# Mutating a minibinder against a Vibrio EAL domain-containing protein

The target was an EAL domain-containing protein from Vibrio, possibly a single domain of it.

Target sequence: MDLKSSISNSIFLHPIYSSETGDVAFSEVLYTIPDGYYEEQFLDMTVSDEIIMESALNIVKKLQNNEKNKFSINITANILLSDEFITRISLFNNKNLVIEVNEIENNMLPDLYLSIKKLKEYGIEFCLDSFCHKDETFNQCLGYIDWDYIKIDKKYSFKDLEKHVAQILIPFCNVGVIIDGVDSSIKQHLKSSNKIYYQGYYKNPPKRFAS

Starting binder sequence: MTSEEALREIREYPDGPESITDTFSGDSQKALNKLRNSDDPLEKAIAHMVLALAVKKERIRRERLRKERGEES

In silico complex, binder last:
């Protein structure tokens, strides 16, 4: 099986919309399947950083020339600290890439700042994957890193407060705030800002990427 | 960060708490002020936490600029 064909069949795209225009701003890549894991029920597995890194690099290689839409991939902070990742990703066209960062620990923050600053020189944008008040590490990450996007995770929403929380977070990112899990009540509020984005299943569930 | 720690950091910011609120603009400033003045303790706590975060981010920015100037000399 061709590696490019296998990766293409494993990619789902979940669109992120501008609240100002209603257009797709970029799409999140979901459900990537590394080679050799199709039969092992990969949804129940702990996936190592090495597998995540290889999958992410293969997706970027596949999608780097898609001039119509930019896309995001999910990457752990530990991978971003790797010289191997930084060297290999630098070989691609990164103008349409957003990296959603997770699994950040406080002791990583000084080095993570430097890695992200370097990677931004390649044209890569960065998204903090979920704001929530449960974890002081999240608040430290927001203070240390110059984020392009901040995503508010629906499972940590503050009930009816998410619209105000999104607005007060705008100064902490260069591009905007993404509200995940949008329903009709949130949608009314979202049309008030050119720096608010939304993502949700109610209107547009994740779609398989067509090769 | 606790609410008490956040309030202390805001009050002790060298340029005064109003200087940090001036970095918010338009709808962000309106939302911040609405939450700060709310009767709901959770809404107030969120506003204070975000202000403390603004203070922290500015302190980090100033420290980085100081290191860059030292590295140039």
């Amino acid at each position: 099986m061709d590696l490019k064909s296998s990766i293409s069949n494993s990619i789902f795209l979940h669109p992120i919309y501008s609240s100002e225009t209603g257009d797709v701003a970029f799409s999140e890549v979901l459900y990537t399947i590394p080679d050799g894991y199709y039969e092992e029920q990969f949804l129940d597995m702990t996936v190592s950083d090495e597998i995540i890194m290889e999958s992410a690099l293969n997706i970027v290689k596949k999608l780097q020339n898609n001039e119509k839409n930019k896309f995001s991939i999910n990457i752990t902070a530990n991978i971003l600290l790797s010289d191997e990742f930084i060297t290999r990703i630098s070989l691609f066209n990164n103008k349409n890439l957003v990296i959603e960062v997770n699994e950040i620990e406080n002791n990583m923050l000084p080095d993570l700042y430097l890695s992200i600053k370097k990677l931004k020189e390649y044209g890569i944008e960065f998204c903090l994957d979920s704001f929530c008040h449960k974890d002081e590490t999240f608040n430290q990450c927001l203070g240390y890193i110059d984020w392009d996007y901040i995503k508010i995770d629906k499972k940590y929403s503050f009930k009816d407060l998410e619209k105000h929380v999104a607005q007060i977070l705008i100064p902490f990112c260069n591009v905007g705030v993404i509200i995940d899990g949008v329903d009709s009540s949130i949608k009314q509020h979202l049309k008030s800002s050119n720096k608010i984005y939304y993502q949700g299943y109610y209107k547009n569930p994740p779609k398989r990427f067509a090769s | 960060m606790t609410s008490e720690e956040a309030l202390r950091e805001i009050r002790e910011y060298p340029d005064g708490p109003e200087s940090i609120t001036d970095t918010f603009s338009g709808d962000s400033q309106k939302a911040l002020n609405k939450l700060r003045n709310s009767d709901d303790p959770l809404e107030k706590a969120i506003a204070h936490m975000v202000l403390a975060l603004a203070v922290k981010k500015e302190r980090i920015r100033r420290e980085r600029l100081r290191k860059e100037r030292g590295e140039e000399s």

All structures and binding effects here were computed, not measured.

1. Carrying D27H+V50F+K57L, the binder was predicted to be far weaker than the starting design, which remained the running best. Binder V50 had rested against target I168 and F172, while K57 had touched target G143 and F172, hydrogen-bonded to the I145 backbone and formed a salt bridge with D146. Binder D27 had only grazed the target. The variant could not be placed reliably, so crowding by phenylalanine and loss of lysine's polar contacts were only possible explanations.

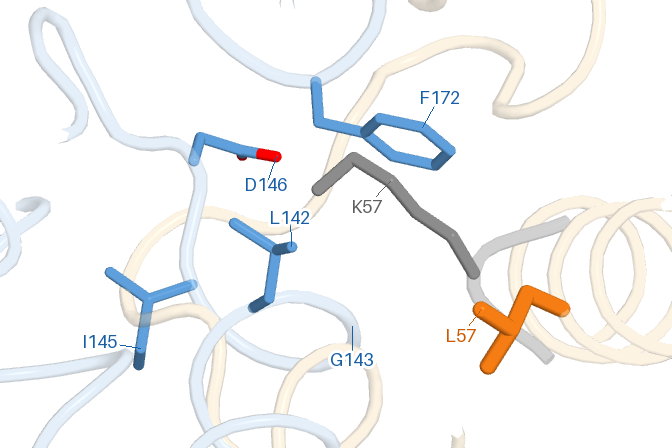
K57L overlaid on the earlier pose near target I145, D146 and F172, with the old side chain gray, the new one orange and target residues blue. These views use one predicted model apiece and draw its polar contacts as dashes; a bond that most other predictions lack is treated as absent in the text.

2. V50Q+K57Y seemed, in the prediction, to hurt binding badly, and again no dependable pose emerged. Glutamine may have been too polar for target I168 and F172, and tyrosine lacked lysine's charge, but the two effects could not be separated.

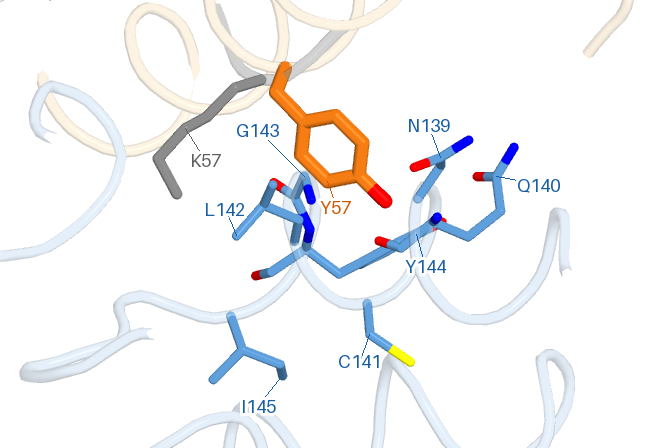
K57Y overlaid on the earlier pose near target L142, G143 and Y144.

3. S3P+E18D+F24L was expected to weaken binding. Of these binder positions, only F24 had made steady contact, reaching from a loop to target P171 and F172. Leucine may have covered those rings less well, or proline may have disturbed helix 1; the pose was too uncertain to tell.

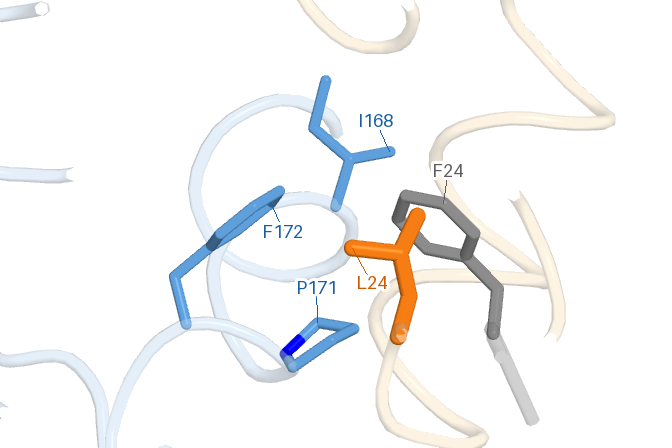
F24L overlaid on the earlier pose near target I168, P171 and F172.

4. According to the structural model, R11E+E43W+M49Q increased binding, and it became the running best. On binder helix 3, W43 kept glutamate's contact with target L161, plausibly a better match for that nonpolar side chain. Binder M49 had leaned on target N139, whereas Q49 only brushed H133, D135 and F138. Position 11 stayed off the interface. The gain came even though binder K57 lost its salt bridge to target D146.

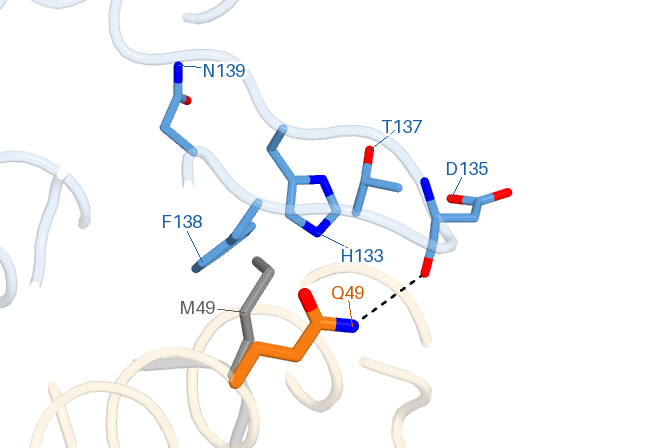
M49Q near target H133, D135, F138 and N139.

5. With Q49E+I60F, the binder was predicted to be stronger still, and both mutations were kept. Binder E49 lay against target H133 and hydrogen-bonded to N139, despite the nearby negative charge of E136. Binder F60 retained isoleucine's contact with target Y144 and also covered G143. A hydrogen-bond acceptor beside asparagine and a flat ring over glycine could each have helped.

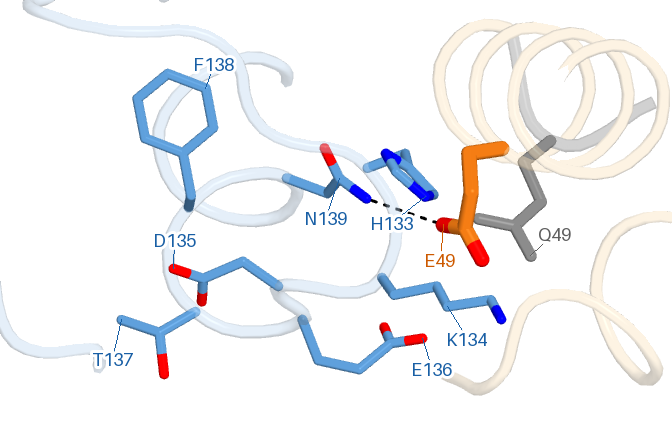
Q49E near target H133, E136 and N139.

6. E49M+F60I, which restored the starting residues at both positions, appeared to hurt computed binding severely. Binder M49 touched target F131 and H133 but lost the hydrogen bond to N139, while I60 reached only target Y144. Removing the charge beside target E136 apparently did not make up for these losses.

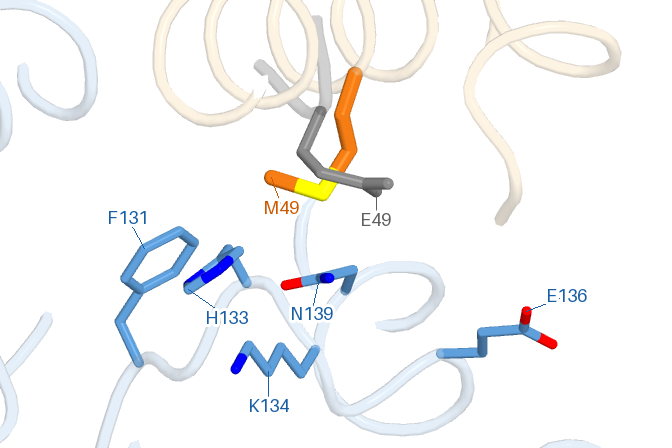
E49M near target F131, H133 and N139.

7. A54M+K56Q was expected to reduce binding. Binder K56 had by now formed a salt bridge with target E136, whereas Q56 merely skimmed target N139. Binder M54 touched target F172 as alanine had, but binder T23 and F24 lost contact with that ring. The longer methionine may have displaced their loop, although the lost salt bridge could also have mattered.

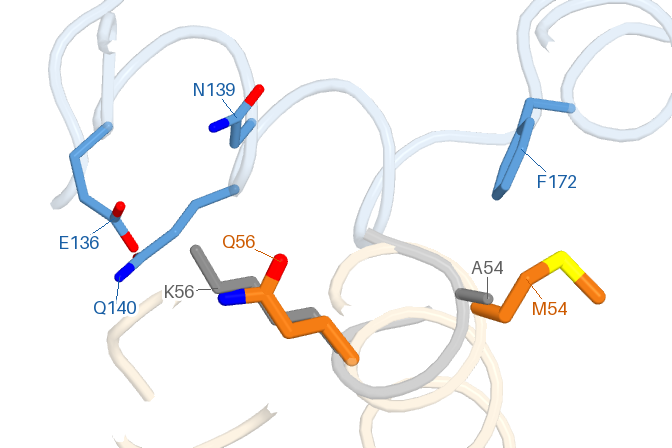
K56Q and A54M near target E136, N139 and F172.

8. In the model, P14L+H48F+K56Q sharply decreased binding. Binder Q56 again gave up the salt bridge to target E136, this time grazing Q140. Binder positions 14 and 48 had no steady target contact before or after, so any harm from them was presumably indirect, perhaps through the binder's fold.

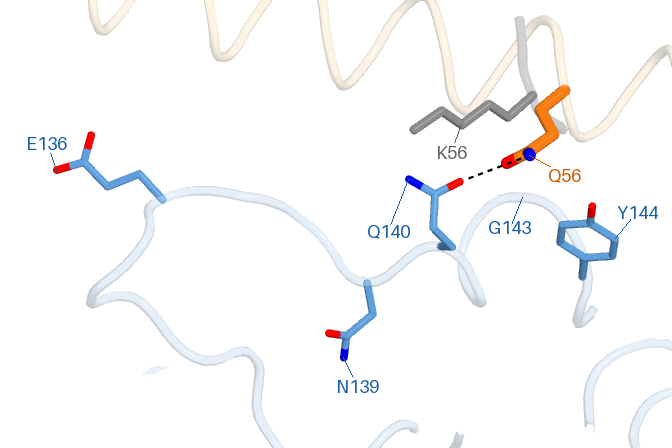
K56Q near target E136, N139 and Q140.

9. Carrying S3E+P14F+K57R, the binder was predicted to be much weaker than the running best. Binder R57 stayed against target G143 and F172 and added a hydrogen bond to the P171 backbone. Binder position 3 lost a faint touch on target E136, and position 14 remained off the interface. These contacts did not explain so large a drop.

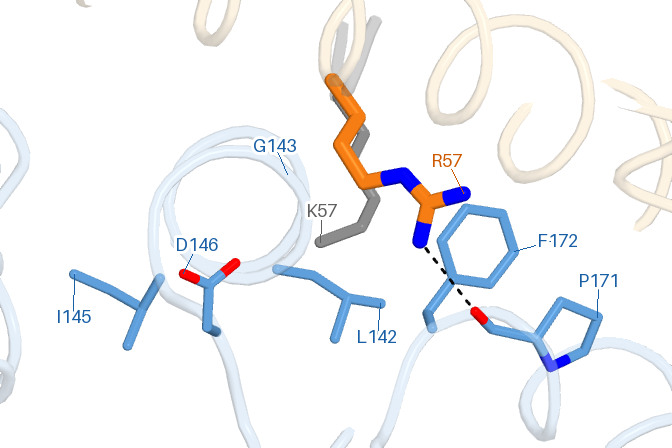
K57R near target G143, P171 and F172.

10. G16R+K56Q+S73Q seemed to help modelled binding and became the running best. None of the new side chains steadily touched the target, and the salt bridge to target E136 disappeared. Elsewhere, binder S3, L32 and L35 gained contacts with target F138, I168 and V165, respectively, and binder E49 no longer sat close to target E136. A subtle resettling of the interface may have been responsible. Having also appeared in variants 7 and 8, K56Q could be called tolerable here, but not helpful in itself.

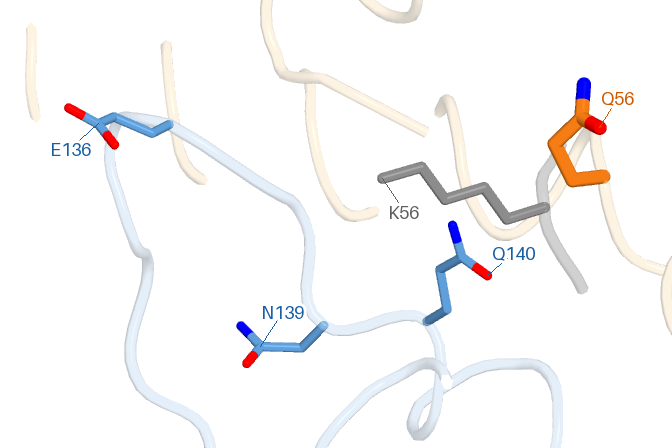
K56Q near target E136, N139 and Q140.

11. D27H+L35M+W43Y was expected to weaken binding. Binder W43 had spanned target K159, L161 and V165 and hydrogen-bonded to D160; the smaller tyrosine kept only L161. On helix 2, binder M35 held target H164, V165 and I168 but lost L161, while position 27 still only grazed target Q167. Thinner coverage around target L161 was a likely cause.

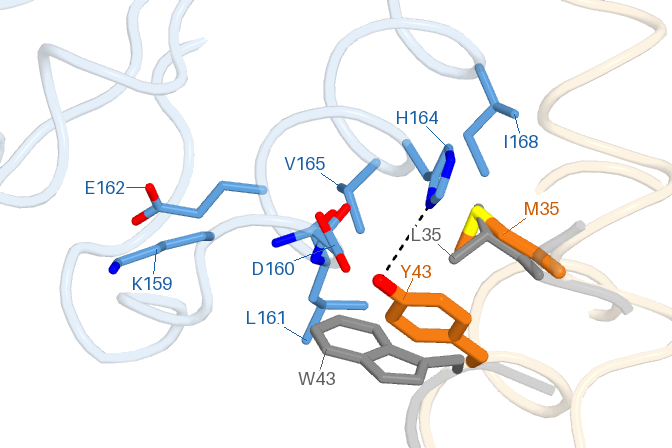
W43Y and L35M near target K159, D160, L161 and V165.

12. According to the model, M1L+L35M+E49G decreased binding. Glycine removed binder E49's hydrogen bonds to target H133 and N139 and may also have loosened helix 3. Binder M35 lost leucine's contacts with target L161 and V165, while L1 scarcely reached target Q140. As in variant 11, methionine seemed to fit less well than branched leucine, though it was never tested alone.

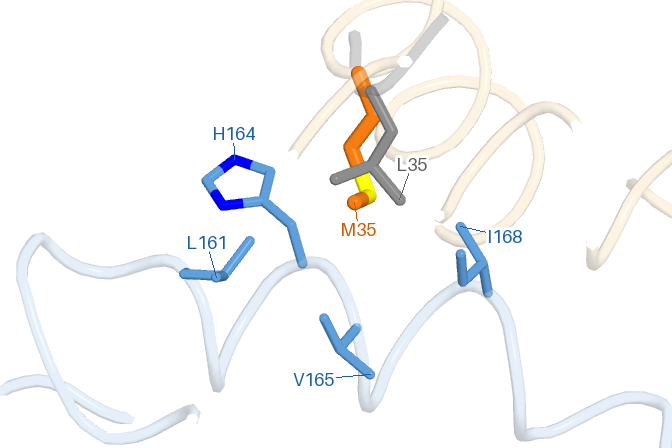
L35M near target L161, H164, V165 and I168.

13. With F60Y+R64M+Q73N, the binder was predicted to be weaker than the running best. Binder Y60 remained on target G143 and Y144 but lost Q140. Binder M64 still lay against target Y113 and Y144, yet could not donate arginine's hydrogen bond to the Y144 backbone. Either loss might have mattered, whereas terminal position 73 made no steady contact.

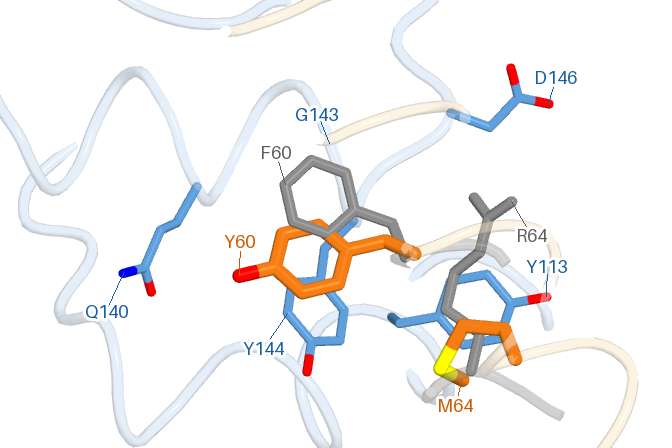
R64M and F60Y near target Y113, Q140, G143 and Y144.

14. A6V+I46N+F60S appeared to hurt predicted binding greatly, leaving no trustworthy pose. Binder I46 had nestled among target F131, H133, Y156 and V165, a largely nonpolar site that probably suited asparagine poorly. Serine also removed the ring covering target G143 and Y144. Binder A6 had been off the interface.

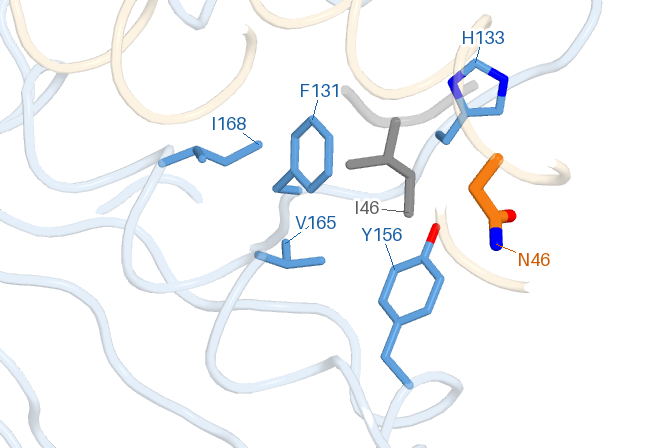
I46N overlaid on the earlier pose near target F131, H133, Y156 and V165.

15. L42W+K67A was expected to leave binding about as it was, and it was not kept. Binder W42 added target H133 to the existing Y156 contact. Binder A67 stayed against target P110 and L114 but lost the salt bridge to D111. A gain and a loss may have cancelled, or neither mattered much.

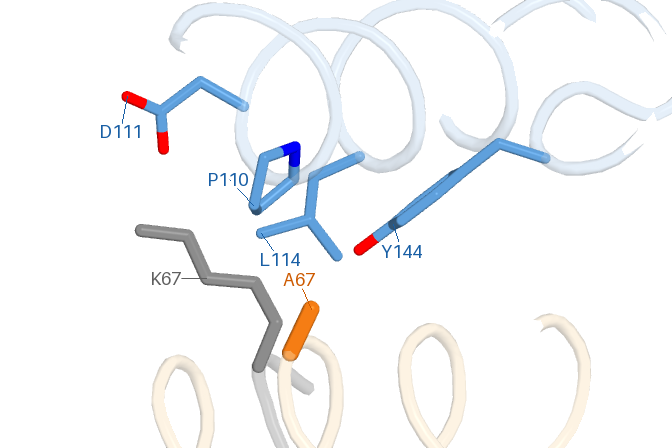
K67A near target P110, D111 and L114.

16. In the structural model, M1Y+F24I+F60W greatly decreased binding, and the binder shifted on the target. Binder I24 kept target P171 but lost I168 and F172, while neighbouring T23 also let go. Binder W60 touched target G143 and Y144 but no longer Q140, and position 1 made no steady contact. Losing the loop's aromatic ring, or enlarging the ring at 60, may have unseated the binder.

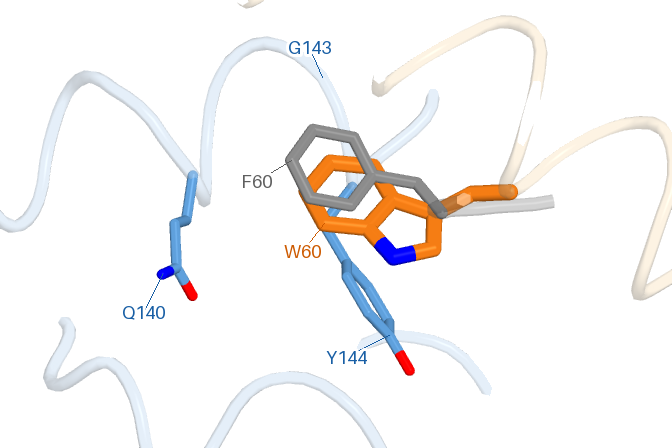
F60W near target Q140, G143 and Y144.

The overall best was variant 10, predicted to bind far better than the start, with a confidently modelled interface. It carried R11E+G16R+E43W+M49E+K56Q+I60F+S73Q.

Final binder sequence: MTSEEALREIEEYPDRPESITDTFSGDSQKALNKLRNSDDPLWKAIAHEVLALAVQKERFRRERLRKERGEEQ

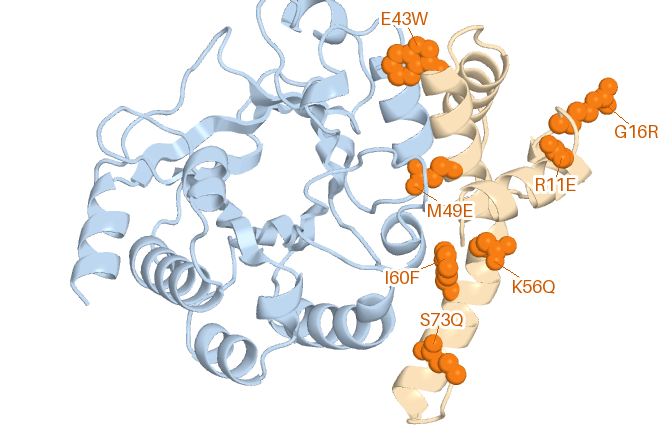
The final complex, with the target pale blue, the binder pale orange and side chains that differ from the start as orange spheres.

Because mutations always came in groups, the preferences at single positions remained inferences. The predictions favored a mostly nonpolar binder face: tryptophan at 43 and leucine at 35 around target L161 and V165, isoleucine at 46 against target F131 and Y156, and a compact valine at 50 beside target I168 and F172. They favored phenylalanine both at 24, over target P171 and F172, and at 60, over target G143 and Y144. Among polar contacts, they favored glutamate at 49 hydrogen-bonding to target H133 and N139, and arginine at 64 reaching the target Y144 backbone.

Individual salt bridges seemed dispensable, although every variant that replaced binder K57 fared much worse. The predictions argued against polar residues at binder positions 46 and 50, extra bulk at 50 and 54, aliphatic replacements at 24, and even closely related aromatic rings at 43 and 60.